# Nanobody substitutions against a Vulgatibacter PilZ domain-containing protein

Target, a PilZ domain-containing protein from Vulgatibacter (possibly a single domain of it): MEAGFPVSLRAEGHTLVRIARNLSMTGLLVDGVEAAPGARFVAELRLPDEQRTLSITCEVLGTVRHDGTRALHFLDLDWDDMFALARFLAPRLG

Starting nanobody, numbered sequentially along the chain: EVQLVESGGGLVQAGGSLRLSCAASGSISRIVFMGWYRQAPGKQRVVVASIFIDGGTYYSNSVKGRFTISRDNAKNTVYLQMNSLKPEDTAVYYCWLFETSGNAYWGQGTQVTVSS

Computed backbone of the complex, before any changes:
């Protein structure tokens, strides 16, 4: 698996750029997110194999993990987001 | 070729429950997700609930806490338990499936009608 890819996290006029260490159909693990559980961000994902950028609302789950990462859970997946994620992830689920 | 067969739709009073089933058959490669979307007359289709290859689930905000999706991995079958039904849940419910091969399939749909 690749080391990771950048993701933009936007909330109330603030934008953070972080490295996503893992991506799934339910969310992502991100380095260095300093927010309370339940905090919401719009994650802007520019998938390497896809020509489009996805904008998906996420919610911060739990506390900071032992390795310093934070889990973000997708909240409002629409039809197009589901297809784009599935298309990107399908060949990587070997 | 994959075929999806939905069952369990019908007419129910508000506050009632229904359980939808969707069985996948045919030459199925590994499944990325199975799930349900719905479409009411004159409205756009809306994702309702999905279950993913890793066991994770997704629910739209309008159904969280009321609907539960589950899967029988041995049968390539998903279920949607619908509780506390509201008139707003009235729609045709479609099962859909996305394979690792990149193919997507959906069924003919099953009508759910919730009367007040």

All structures and binding effects described here were computed, and none was measured.

## R30->W

R30->W in the binder's CDR1 was predicted to diminish binding. The arginine had hydrogen-bonded to the backbone of target L93. The tryptophan design had no reliable pose, so it was unclear whether the lost bond or the bulky ring mattered.

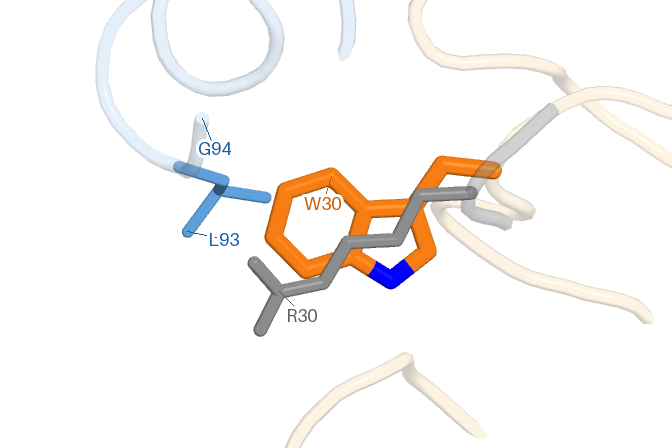
R30->W near target L93 and G94, with the old side chain in gray, the new one in orange and target residues in blue. In every panel, a dashed line is a polar contact in that particular model; some don't hold up in repeat predictions, and the text doesn't count them.

## F52->W

With F52->W in CDR2, the modelled interface deteriorated. The phenylalanine had packed against target M25, T26 and M82. The larger ring may have crowded them, though the design could not be placed confidently.

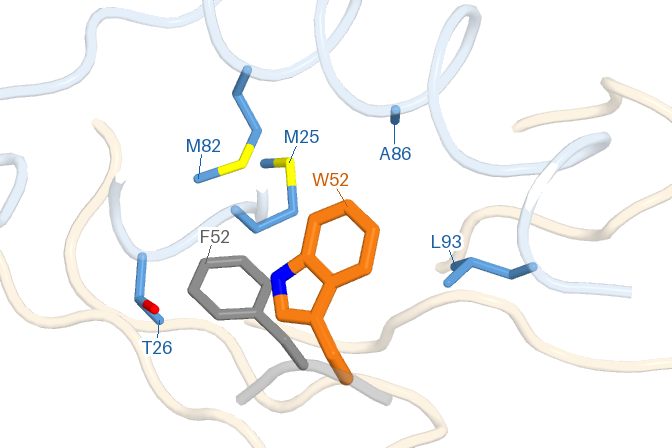
F52->W beside target M25, T26 and M82.

## F98->H

F98->H in CDR3 was far inferior by the score. F98 had rested on helical target residues F83, A86 and R87, and its replacement left no dependable pose. Histidine is smaller and more polar, probably a poor match for this largely nonpolar patch.

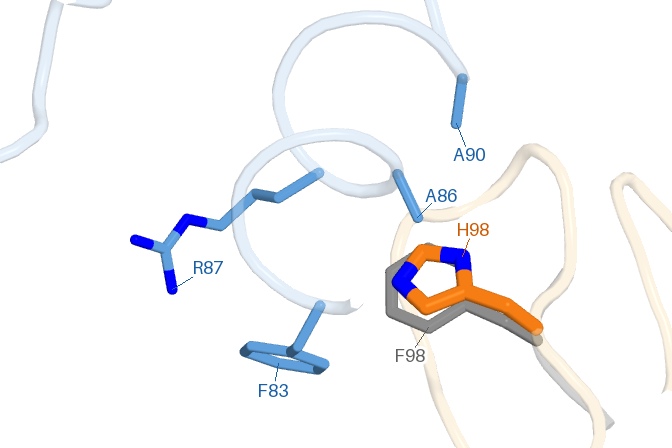
F98->H with target F83, A86 and R87.

## S50->E

The CDR2 substitution S50->E was predicted to bind much worse. Serine had only grazed target M82. No trustworthy pose emerged, but a longer, charged side chain would plausibly be costly to bury beside methionine.

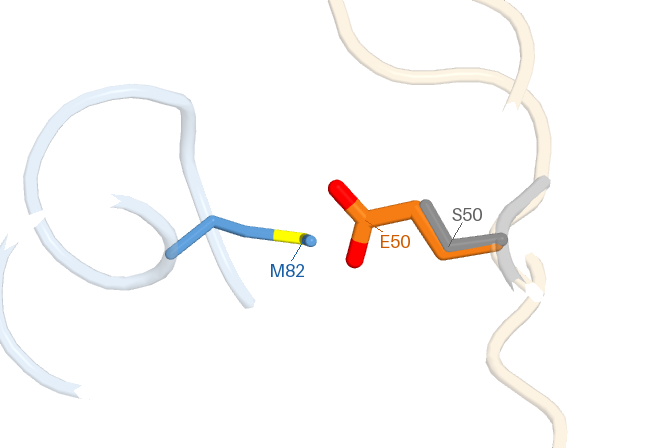
S50->E near target M82, with the variant laid onto the earlier design's pose.

## T100->I

T100->I in CDR3 left predicted binding about the same. Threonine had brushed target A90, whereas isoleucine packed against A90 and L93. The added nonpolar contact brought no evident benefit, and the starting design remained the current lead.

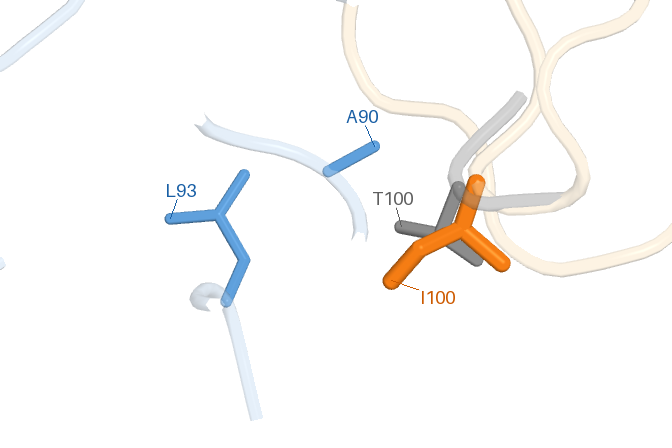
T100->I next to target A90 and L93.

## Y58->M and W96->L

Pairing Y58->M in CDR2 with W96->L in CDR3 worsened the modelled interface. Y58 had packed on target L77 and hydrogen-bonded to its backbone, while W96 had lain against target W79 and M82. Smaller side chains may have covered these surfaces less well, but the pose was uncertain and neither substitution could be singled out.

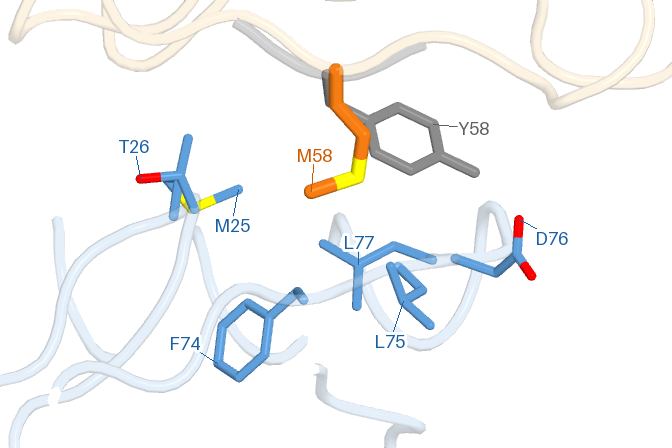
Y58->M among target T26, F74 and L77.

## R30->L and Y58->V

R30->L with Y58->V was roughly level by the score and was not kept. L30 made no lasting target contact, and V58 packed on target T26 and L77. Both original backbone hydrogen bonds disappeared, so neither seemed indispensable. Possibly in compensation, binder N61 gained a backbone hydrogen bond to target D76, and binder K64 a salt bridge with target E59.

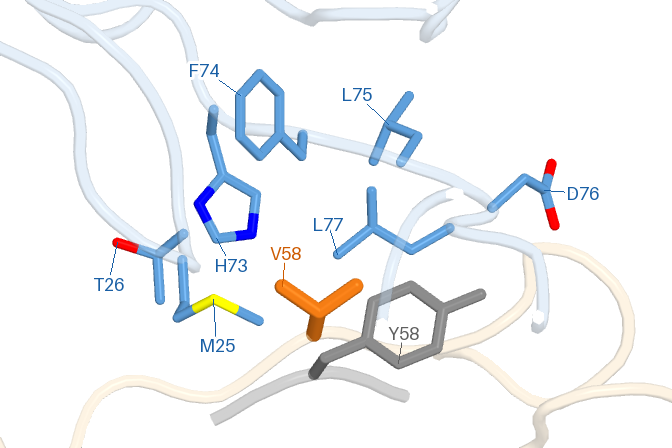
Y58->V beside target T26, D76 and L77.

## F52->V

Predicted binding fell with F52->V. Valine replaced the ring that had lain on target M25, T26 and M82, and the resulting pose was too uncertain to show why. Both a larger and a smaller side chain had now fared worse here.

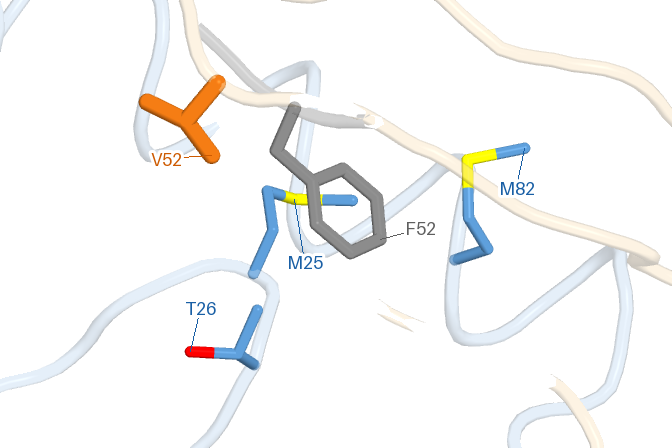
F52->V near target M25, T26 and M82.

## V32->A

V32->A in CDR1 was inferior by the score. Valine had nestled among target M25, A86, A90 and L93. Alanine probably filled this hydrophobic patch less well, although no reliable placement was found.

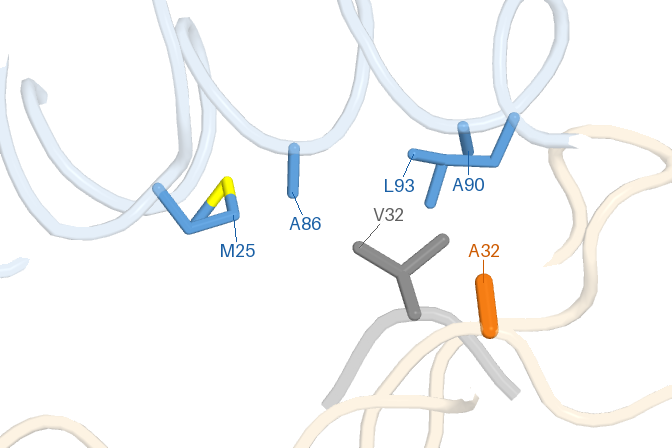
V32->A among target M25, A86, A90 and L93.

## D54->R and F98->G

Together, D54->R in CDR2 and F98->G were predicted to diminish binding sharply, and the complex had no convincing pose. D54 had only skimmed target S24, while F98 had covered target F83, A86 and R87. Losing that ring was a plausible cause, but the charge reversal could also have contributed.

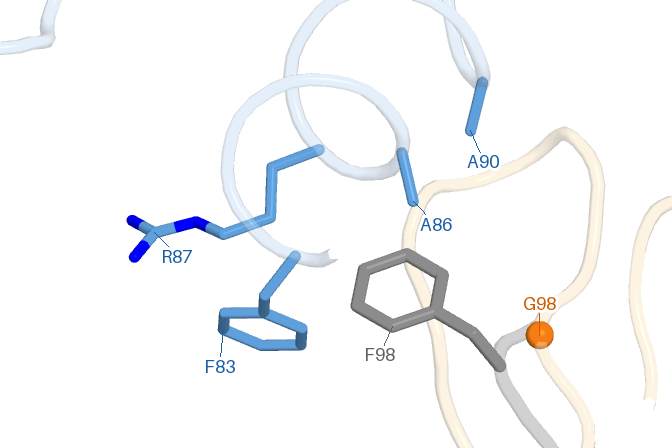
F98->G with target F83, A86 and R87.

## F52->A

F52->A improved the modelled interface, and this design became the current lead. Alanine held none of the ring's contacts with target M25, T26 and M82 steadily. Instead, binder F33 left target M82 and gained target L89, A90 and L93. Binder R30 lost its hydrogen bond to target L93, and binder V32 its packing on target A86.

A very small side chain may have let CDR1 settle differently on the helix. Size alone did not explain the position, since valine had fared worse than phenylalanine.

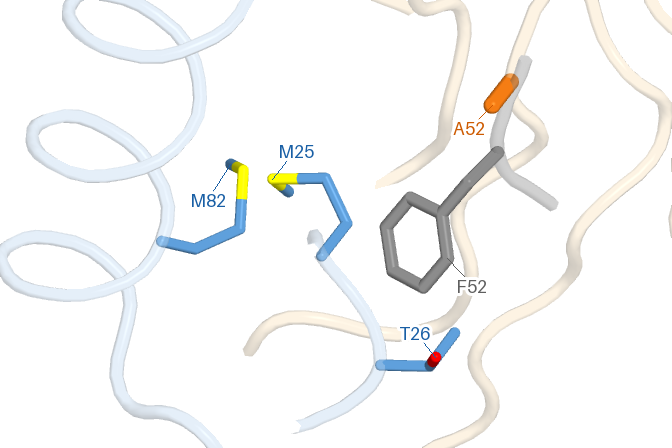
F52->A beside target M25, T26 and M82.

## Y58->W

Y58->W was predicted to boost binding and was carried forward. In the current lead, tyrosine had packed on target F74 and L77 and hydrogen-bonded to the L77 backbone. Tryptophan packed on target T26, D76 and L77 and bonded to the F74 backbone, suggesting that a broad ring with an NH donor suited this loop and strand.

Elsewhere, binder R45 gained a salt bridge with target D80, and binder V47 gained packing and a backbone hydrogen bond with target L77. Binder N61 lost contact with target D76.

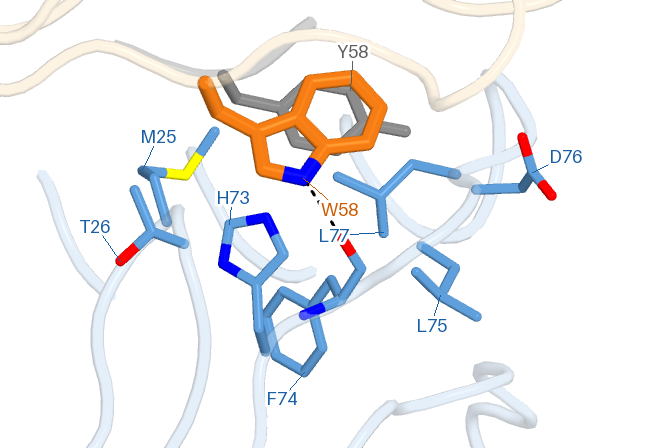
Y58->W among target T26, F74, D76 and L77.

## F33->I and T57->I

The design combining F33->I in CDR1 with T57->I in CDR2 was superior by the score and became the current lead. I33 kept the packing on target M25, A86, A90 and L93 but not L89. I57, like threonine, only brushed target T26. Binder D54 gained packing on target L93, while the recently gained contacts of binder R45 and V47 disappeared. A compact hydrophobic side chain at 33 may have fitted the helix better, but neither substitution was tested alone.

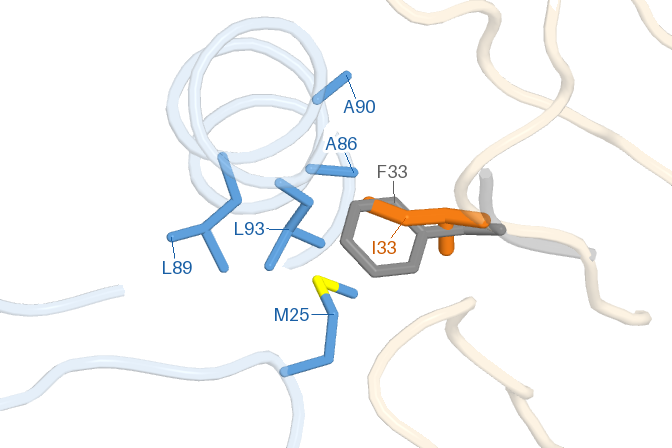
F33->I against target M25, A86, A90 and L93.

## W58->D

The modelled interface deteriorated greatly with W58->D, and no credible pose remained. Tryptophan had packed on target T26 and L77 and hydrogen-bonded to the F74 backbone. Aspartate offers little nonpolar surface, and its charge may have been unwelcome near target D76.

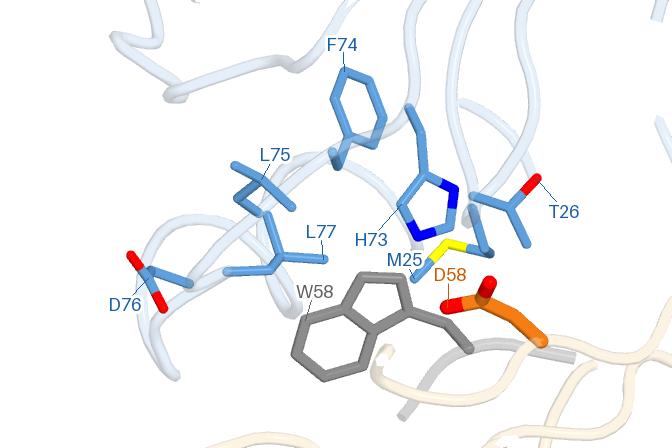
W58->D near target T26, F74, D76 and L77.

## G102->L

G102->L in CDR3 was predicted to bind far worse. Glycine had lightly touched target R87, A90 and P91, and leucine packed on R87 and P91. These contacts did not explain the drop, though the binder loop may have needed glycine's flexibility or small size.

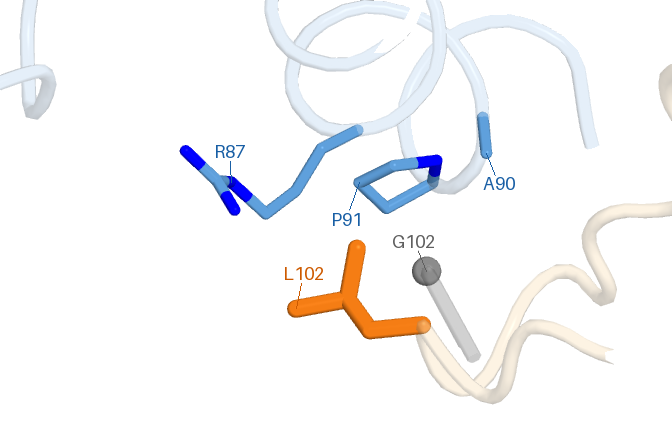
G102->L next to target R87, A90 and P91.

## A52->V and T100->D

A52->V with T100->D proved inferior by the score. Valine packed on target M25 and L93, which alanine had only grazed, and binder D54 lost its packing on L93. D100 stayed as marginal to target A90, P91 and G94 as threonine had been. The branched valine may have displaced its neighbours, but this pair alone could not establish that.

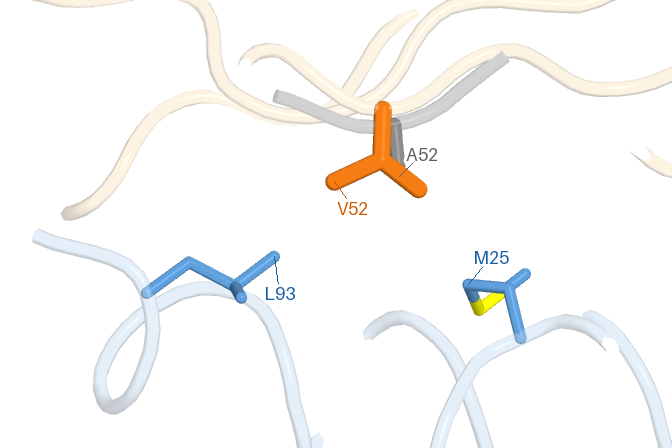
A52->V beside target M25 and L93.

## I57->V and T100->D

Predicted binding was essentially unchanged by I57->V with T100->D, and the current lead stayed. Before and after, position 57 just reached target T26, and position 100 skimmed target A90, P91 and G94. Such peripheral contact probably explained the tolerance.

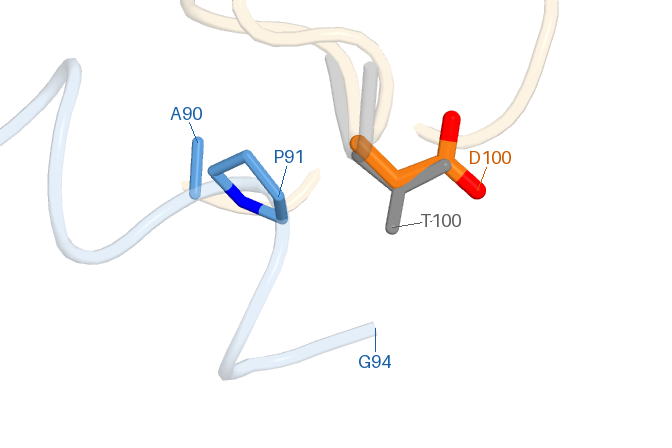
T100->D near target A90, P91 and G94.

## F98->I

F98->I was predicted to diminish binding. Isoleucine still packed on target F83, A86 and R87. Binder V32 even gained contact with target L93, as did binder S50 and W58 with target M82. The contacts therefore did not account for the loss, but a flat, nonpolar ring may have matched this helix face better.

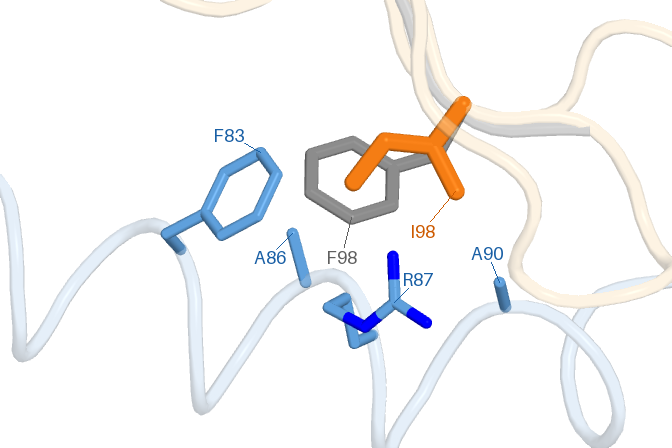
F98->I against target F83, A86 and R87.

## T100->D

T100->D alone made no appreciable difference to the modelled interface and was not adopted. Aspartate, like threonine, only grazed target A90, P91 and G94. Binder W58 gained packing on target D76 and binder F98 on target A90, while binder W106 left target F83. This neutral result pointed to A52->V as the likely liability in the earlier pair.

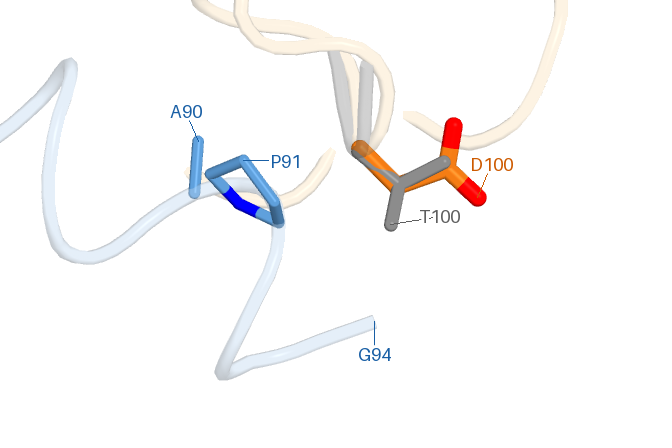
T100->D beside target A90, P91 and G94.

## The overall lead and what the target favors

The best design carried F33->I, F52->A, T57->I and Y58->W. It was predicted to bind far better than the start, with moderate confidence in its interface.

Final nanobody: EVQLVESGGGLVQAGGSLRLSCAASGSISRIVIMGWYRQAPGKQRVVVASIAIDGGIWYSNSVKGRFTISRDNAKNTVYLQMNSLKPEDTAVYYCWLFETSGNAYWGQGTQVTVSS

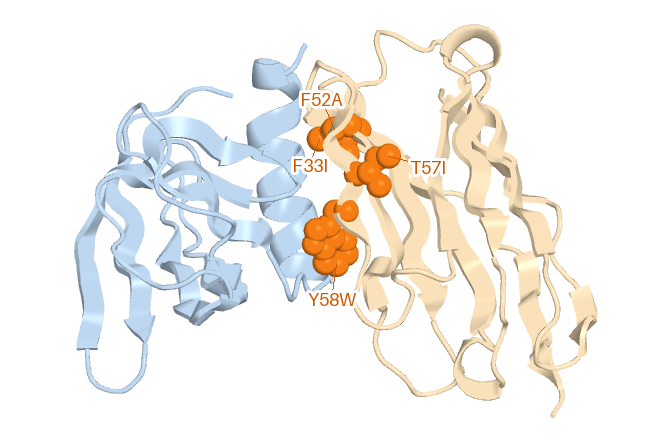
The final complex, with the target in pale blue, the binder in pale orange and side chains that differ from the start as orange spheres.

The predictions favored nonpolar coverage of the target's helical surface. Binder Y37, R45, V47 and W96 packed on target W79, with V47 and W96 also reaching M82. Binder F98 covered target F83, A86 and R87, joined at F83 by binder A104 and W106. Binder V32 met target A90, I33 spanned target M25, A86, A90 and L93, and binder I53 and D54 also met L93.

On the binder, the models preferred phenylalanine at 98, valine over alanine at 32, and tryptophan at 58, where it packed on target T26 and L77 and bonded to the F74 backbone. They also favored leaving room, with alanine at 52, serine at 50 and glycine at 102. Positions 57 and 100 appeared tolerant.

The predictions argued against acidic side chains at 50 and 58, tryptophan at 30 or 52, valine at 52, leucine at 102, and histidine or isoleucine at 98. Extra packing by itself did not reliably improve predicted binding.